Researcher: The target is the zinc finger DksA/TraR C4-type domain-containing protein from Aquabacterium sp., and the site lies on its helices. What makes this surface hard to bind?

Modeller: It mixes two kinds of chemistry. Leucines, an isoleucine and alanines offer greasy patches, but arginines, an aspartate and glutamates sit among them. A binder has to cover the first with nonpolar side chains and answer the second with suitable charges or polar groups. Everything said here about structure or outcome is a model's prediction, and no experiment has tested any of it.

Researcher: These are the two starting sequences, the second being a 69-residue minibinder.

Target: MTQLKQPAVAPPMVRGVKKPDGRRPMSIRNDTTQAGMQAARQALLNQRADLALEILSLRERLSQAAQGMPEATSGGSASAALGAEEDDCVSRLQHAQAELEAVLAALQRQDDGCWGECTLCGEAIAAARLQAMPSAALCLACQQDIERRGQRPA
Starting binder: SNEEEIEEMIEMIEKILQEVPDPDEAKEKLAEELKSSKNNFSIIRRLLKQYKDPEEFIEGLPFLIKVLQ

Here is the predicted structure of the unmutated complex.
Amino acid sequence: MTQLKQPAVAPPMVRGVKKPDGRRPMSIRNDTTQAGMQAARQALLNQRADLALEILSLRERLSQAAQGMPEATSGGSASAALGAEEDDCVSRLQHAQAELEAVLAALQRQDDGCWGECTLCGEAIAAARLQAMPSAALCLACQQDIERRGQRPA
Amino acid sequence: SNEEEIEEMIEMIEKILQEVPDPDEAKEKLAEELKSSKNNFSIIRRLLKQYKDPEEFIEGLPFLIKVLQ
Repeated sequence: MTQLKQPAVAPPMVRGVKKPDGRRPMSIRNDTTQAGMQAARQALLNQRADLALEILSLRERLSQAAQGMPEATSGGSASAALGAEEDDCVSRLQHAQAELEAVLAALQRQDDGCWGECTLCGEAIAAARLQAMPSAALCLACQQDIERRGQRPA
Repeated sequence: SNEEEIEEMIEMIEKILQEVPDPDEAKEKLAEELKSSKNNFSIIRRLLKQYKDPEEFIEGLPFLIKVLQ
């Protein structure tokens, strides 16, 4: 298990994979309207700002936590509590950074004219999904497929 | 719109970073620009409230600029 590269199961890149040329700036029968695209862009811009500031805040907290514990008296439970707080900040930072990357990629897809298309299969992403998560890059089916293969943490 | 306000904010920040090398002066100049601006640069106001140390404030600006571009 150890030296395995990525998933042992290669994604079935068989036929059915179509090259999305981006010739479809908008789905023909998709509920995505111009007003919906504009609302999604505004939400993405707001999320970008909020996430950037959150990341800076988490970086600051991590820096201060590391400095606040330089010392000799690592009493058992107090030291354990500080380590848990740092682990929580690292986890939150990783999550915020991943969210920011998704937001930036979604903004780029809007600029490229392919927002709303699943980046794996090319099918339209449901309008309700895009309304709830403007940064979504995968249709629900592809998202579920990756989660099933990628294993879940117990 | 928001994009025009963000571009204006980025230009203001870049100018201050180039012209004002001292972090205390740079932070004060940014705070002054926010008071006189009709545009509400809420992101920078939040950063000002978050970082009271001028060096930490200035250190966060390049990341913010990169993200907003």

Modeller: For the starting binder, the model finds no placement on the target that it trusts. This is the first parent sequence, and an edit joins it only if the variant comes out ahead.

Researcher: Gln50 is in the binder's third helix. What happens with Q50S?

Modeller: The variant comes out behind in the prediction, by a plain margin. Neither Gln50 nor Ser50 has a trustworthy pose, so there are no contacts from which to explain the drop. Gln50 stays.

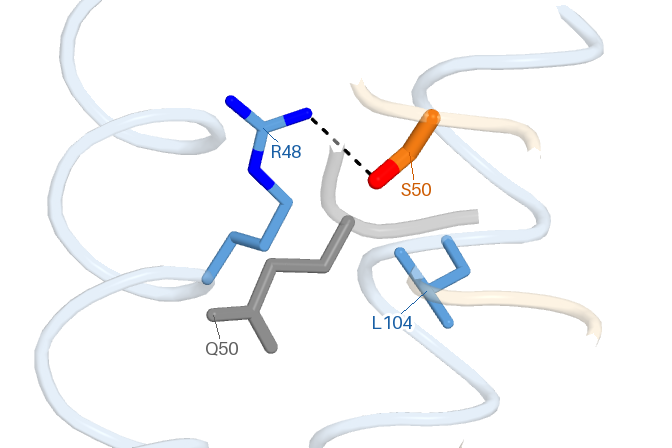
Q50S with the old side chain in gray, the new one in orange and target residues Arg48 and Leu104 in blue, the old binder being laid onto the new pose. Here and below, any dashes link polar atoms that lie close in one sampled model; the text counts only contacts that most of the models share.

Researcher: And Q50I, at the same position?

Modeller: Q50I comes out far ahead in the prediction and joins the parent sequence. There is now a pose to read: the binder's Ile50 rests against the target's Leu53 and Ser57. A likely reason is that a nonpolar side chain suits Leu53 better than the polar amide of glutamine does.

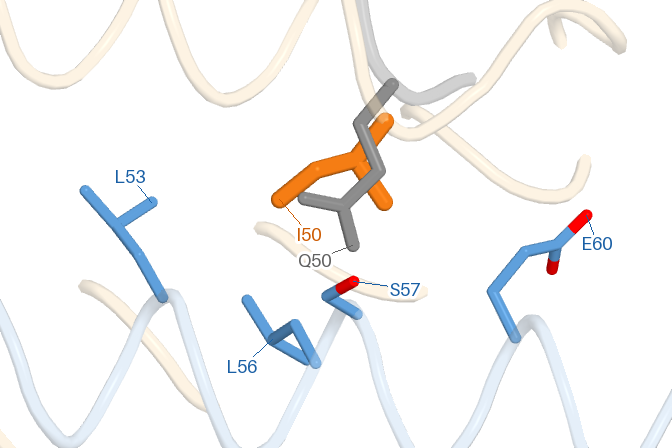
Q50I beside target residues Leu53, Leu56, Ser57 and Glu60, with the old binder laid onto the new pose.

Researcher: Leu68 is near the end of the fourth helix. What does L68W do to the parent sequence?

Modeller: It puts the variant far behind in the prediction. In the parent, Leu68 lies against the target's Arg48, and its backbone hydrogen-bonds to that same residue. With Trp68 the model no longer commits to a pose. Tryptophan is also nonpolar, so its much larger size is the likelier problem. Leu68 is kept.

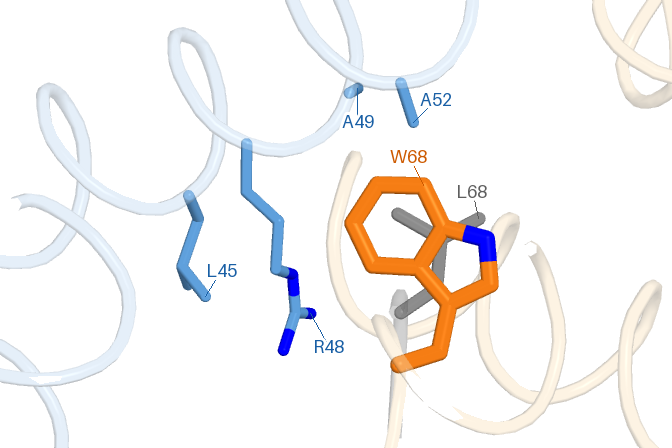
L68W near target residues Leu45, Arg48, Ala49 and Ala52.

Researcher: Next is Q18V, in the first helix.

Modeller: Far behind, in the prediction. Neither Gln18 nor Val18 has a lasting contact with the target. Elsewhere, the binder's Leu47 gains contact with the target's Leu56, while Leu68 loses its packing against Arg48. Those shifts don't account clearly for so large a drop, and the parent sequence keeps Gln18.

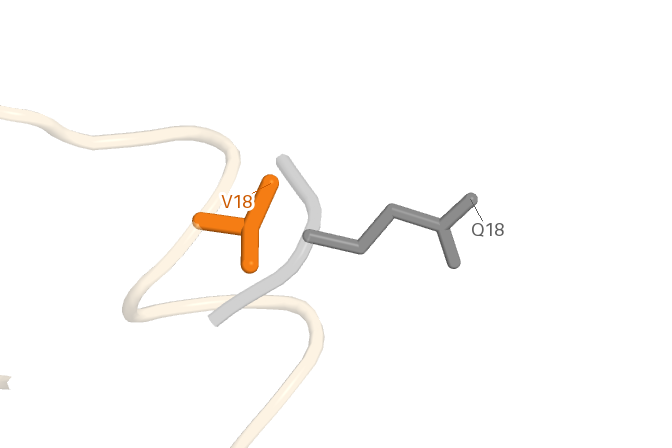
Q18V, with the old binder laid onto the new pose and no target residue close enough to be drawn.

Researcher: Back to position 50, which now holds isoleucine. How does I50V compare?

Modeller: I50V comes out behind, plainly though not drastically. Ile50 touches Leu53 and Ser57 on the target; Val50 keeps only Ser57. The binder's Glu56 gains a hydrogen bond to the target's Ser63, but Leu68 loses its packing on Arg48. Valine is nonpolar too, only smaller, so it probably reaches less of the greasy surface. Ile50 remains.

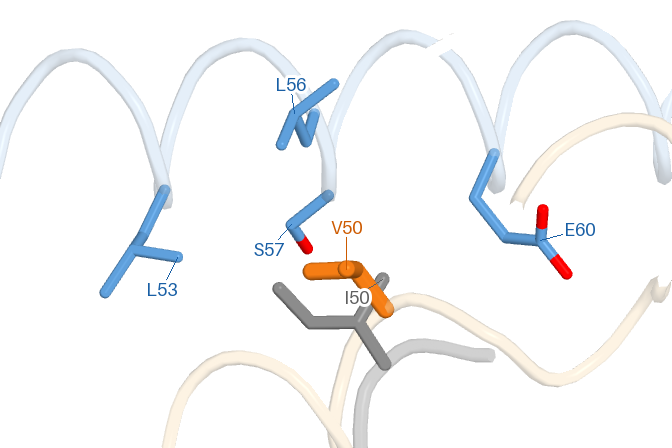
I50V beside target residues Leu53, Leu56, Ser57 and Glu60.

Researcher: Glu3 is in the first helix. What does E3Y change?

Modeller: The variant falls behind in the prediction, again by a plain margin. Glu3 forms a salt bridge with the target's Arg41 and also lies against Leu45. Tyr3 keeps the Leu45 contact but carries no negative charge to pair with Arg41, which probably explains the loss. The parent sequence is unchanged.

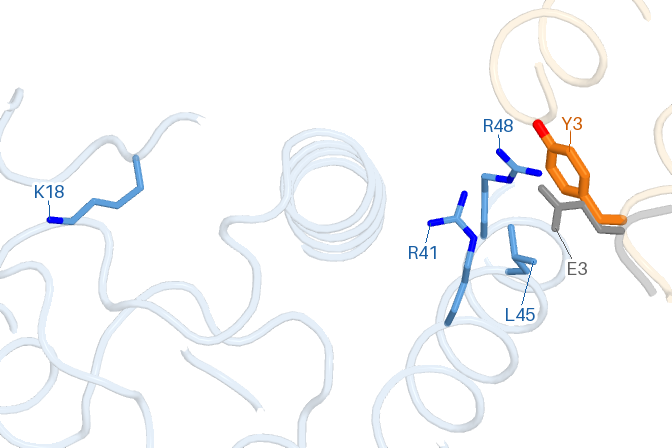
E3Y near target residues Lys18, Arg41, Leu45 and Arg48.

Researcher: What about Q69D, at the binder's last residue?

Modeller: It comes out far behind. Gln69 makes only marginal contact with the target's Arg48, and with Asp69 the model has no dependable pose at all. An acid near an arginine would normally look reasonable, so the contacts leave this result unexplained. Gln69 stays.

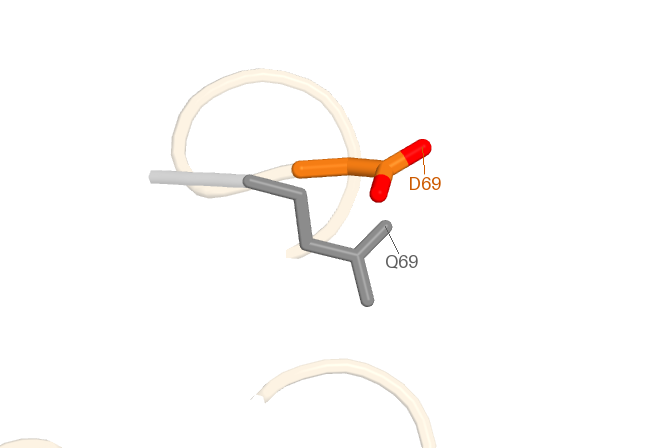
Q69D at the end of the binder, with no target residue close enough to be drawn.

Researcher: K38D swaps a positive charge for a negative one in the third helix. What does that do?

Modeller: K38D comes out ahead in the prediction, by a plain margin, and is carried forward. Yet neither Lys38 nor Asp38 holds a steady contact with the target. The gain has no visible source at the interface, and I can't assign it one.

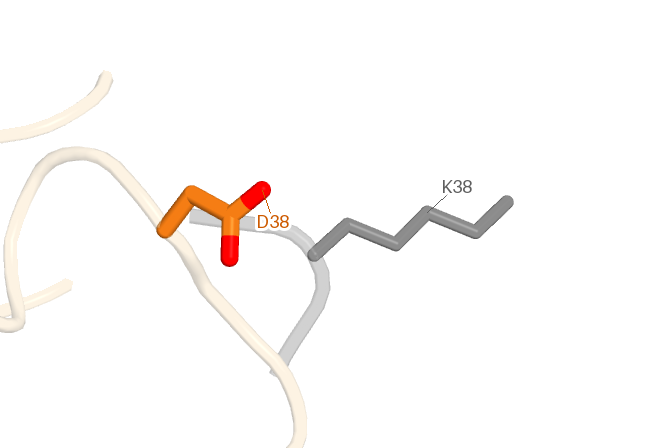
K38D, with the old binder laid onto the new pose and no target residue close enough to be drawn.

Researcher: Then F41P, also in the third helix.

Modeller: This variant lands far behind the parent sequence in the prediction. Phe41 has no steady contact with the target, so no direct interaction is being removed, but with Pro41 the pose is no longer reliable. Proline fits poorly within a helix, so the damage is probably to the binder's own shape. Phe41 is retained.

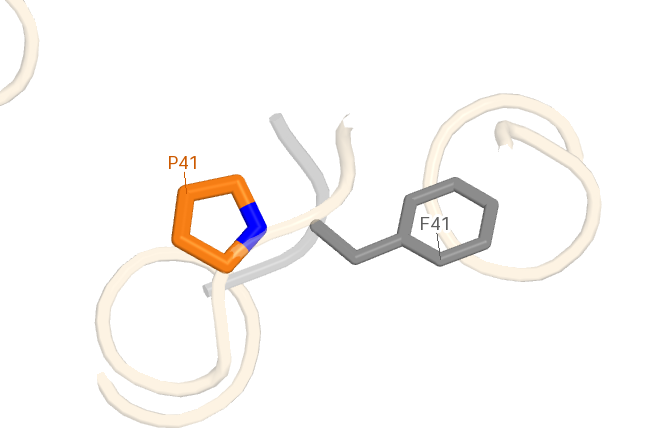
F41P, with the variant laid onto the earlier design's pose and no target residue close enough to be drawn.

Researcher: Position 68 again: what does L68N give?

Modeller: L68N is far behind in the prediction. In the current parent, Leu68 packs against the target's Arg48 and Ala49, and its backbone hydrogen-bonds to Arg48. Asn68 leaves the model without a credible pose. Asparagine is smaller than tryptophan but polar, so it probably makes a poor partner for Ala49. Leucine holds its place.

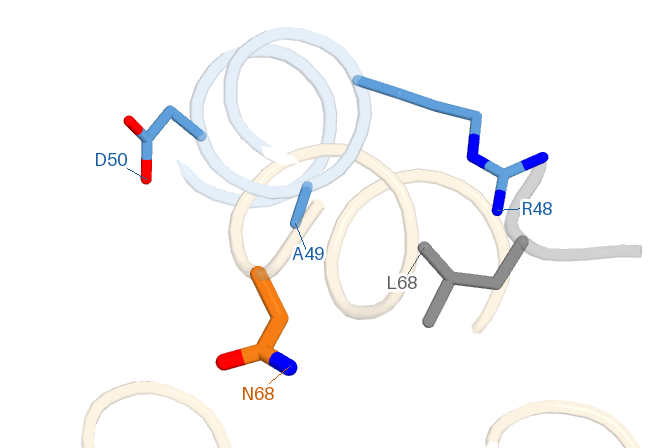
L68N near target residues Arg48, Ala49 and Asp50, with the variant laid onto the earlier design's pose.

Researcher: Phe63 is in the fourth helix. How does F63L fare?

Modeller: It comes out far behind. Phe63 sits against Ala52, Ile55 and Leu56 of the target, an entirely nonpolar group. Leu63 is nonpolar as well, but the model can't place this variant with confidence. The likely difference is the size of the aromatic ring, which leucine can't match. Phe63 stays in the parent sequence.

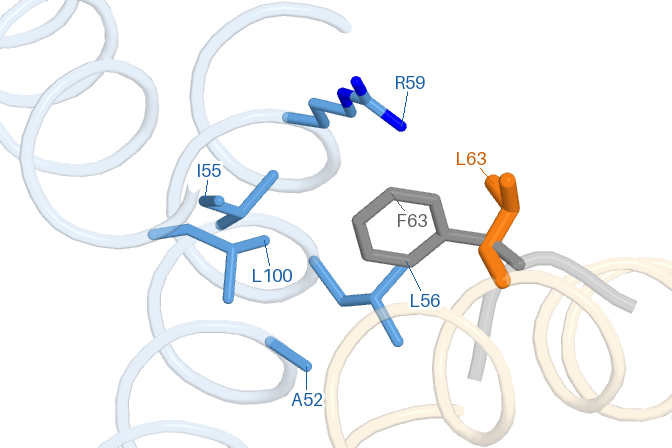
F63L near target residues Ala52, Ile55, Leu56, Arg59 and Leu100, with the variant laid onto the earlier design's pose.

Researcher: And E3R, which reverses the charge at position 3?

Modeller: Far behind, a larger drop than E3Y shows. Glu3 still pairs with the target's Arg41 and touches Leu45 in the parent; with Arg3 no trusted pose remains. Two positive charges would face each other here, and their repulsion is a plausible cause. Glu3 is kept.

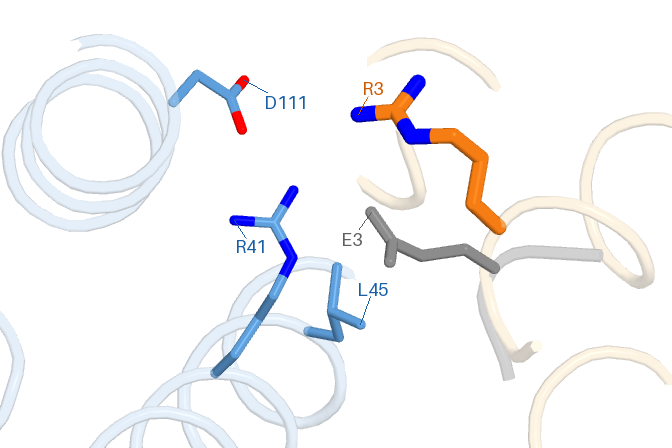
E3R near target residues Arg41, Leu45 and Asp111, with the variant laid onto the earlier design's pose.

Researcher: Right beside it is Asn2. What does N2Y do?

Modeller: N2Y comes out plainly ahead in the prediction and joins the parent sequence. Asn2 lies against the target's Gln42 alone, whereas Tyr2 covers both Gln42 and Leu45. The larger aromatic side chain probably helps by adding that nonpolar contact.

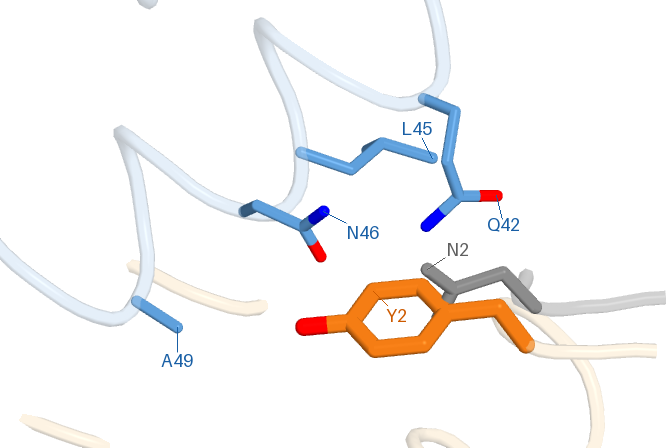
N2Y near target residues Gln42, Leu45, Asn46 and Ala49.

Researcher: Tyr51 is in the loop after the third helix. What follows from Y51S?

Modeller: The variant comes out far behind. Tyr51 rests against the target's Glu60, and Ser51 has no steady contact there. The binder's Glu56 moves against Glu60 instead, while Ile50 loses Leu53 and Leu68 loses Ala49. Serine is probably too small to replace what tyrosine covers. The parent sequence keeps Tyr51.

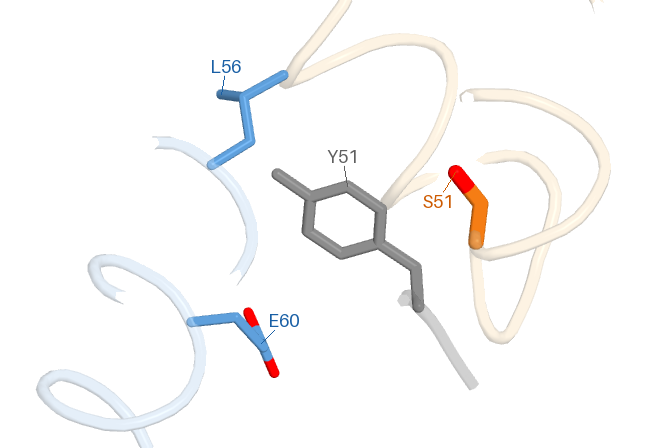
Y51S near target residues Leu56 and Glu60.

Researcher: Glu56, in the fourth helix, is also near Glu60. What about E56K?

Modeller: E56K comes out ahead by a plain margin, and it is carried forward. In the parent, the binder's Glu56 sits close to the target's Glu60, negative beside negative. Lys56 forms a salt bridge with Glu60 instead. Turning a repulsion into an attraction is the probable reason.

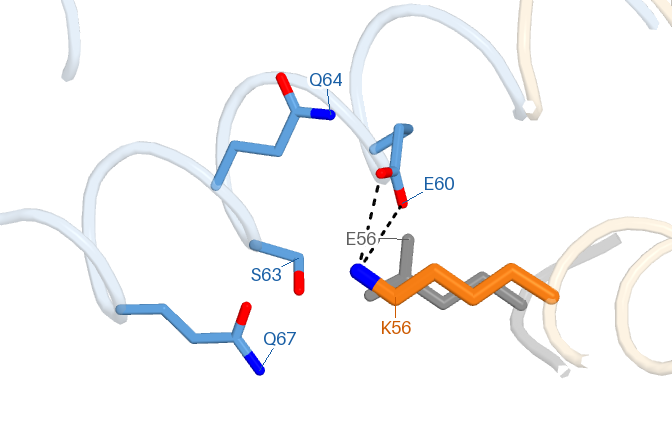
E56K near target residues Glu60, Ser63, Gln64 and Gln67.

Researcher: With Lys56 in the parent sequence, what does Y51S do?

Modeller: It still comes out far behind in the prediction. Tyr51 lies against Glu60 in this parent too, and with Ser51 the model finds no pose it can trust. The salt bridge from Lys56 evidently doesn't make up for the missing tyrosine, whose size again seems to matter.

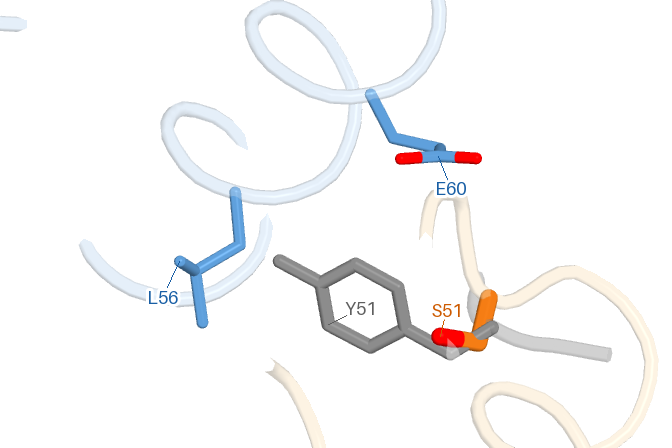
Y51S in the parent that carries Lys56, near target residues Leu56 and Glu60, with the variant laid onto the earlier design's pose.

Researcher: Which design is the overall best, then?

Modeller: It is the parent sequence as it now stands, the starting binder with N2Y + K38D + Q50I + E56K. It comes out far ahead of the start in the prediction, and its modelled interface is a confident one.

Final binder: SYEEEIEEMIEMIEKILQEVPDPDEAKEKLAEELKSSDNNFSIIRRLLKIYKDPEKFIEGLPFLIKVLQ

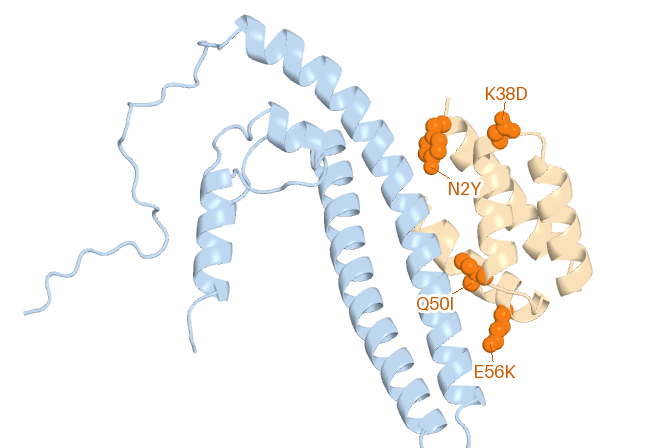
The whole final complex, with the target in pale blue, the binder in pale orange and the side chains that differ from the start shown as orange spheres.

Researcher: What does this target want from a binder?

Modeller: The predictions favor nonpolar side chains of the right size over the greasy patches. Position 50 does best with isoleucine, which reaches Leu53, Leu56, Ser57 and Glu60 in the final model; valine falls short. Position 63 wants phenylalanine against Ala52, Ile55 and Leu56, and position 68 wants leucine by Arg48 and Ala49, neither bulky tryptophan nor polar asparagine. Tyrosine suits position 2, over Gln42 and Leu45, and position 51, beside Glu60.

Researcher: And the charges?

Modeller: They should oppose the target's. Glutamate at position 3 answers Arg41, and lysine at 56 answers Glu60. The binder's Arg46 also pairs with Asp50, while Leu47 and Val67 add nonpolar contacts, though no edit tests those three directly. What to avoid is like charge facing like, small or polar replacements at the packed positions, and proline at position 41 in the third helix. Some preferences remain unexplained: aspartate at 38, and glutamine at 18 and 69. They are worth keeping in this design, but they don't support a general rule.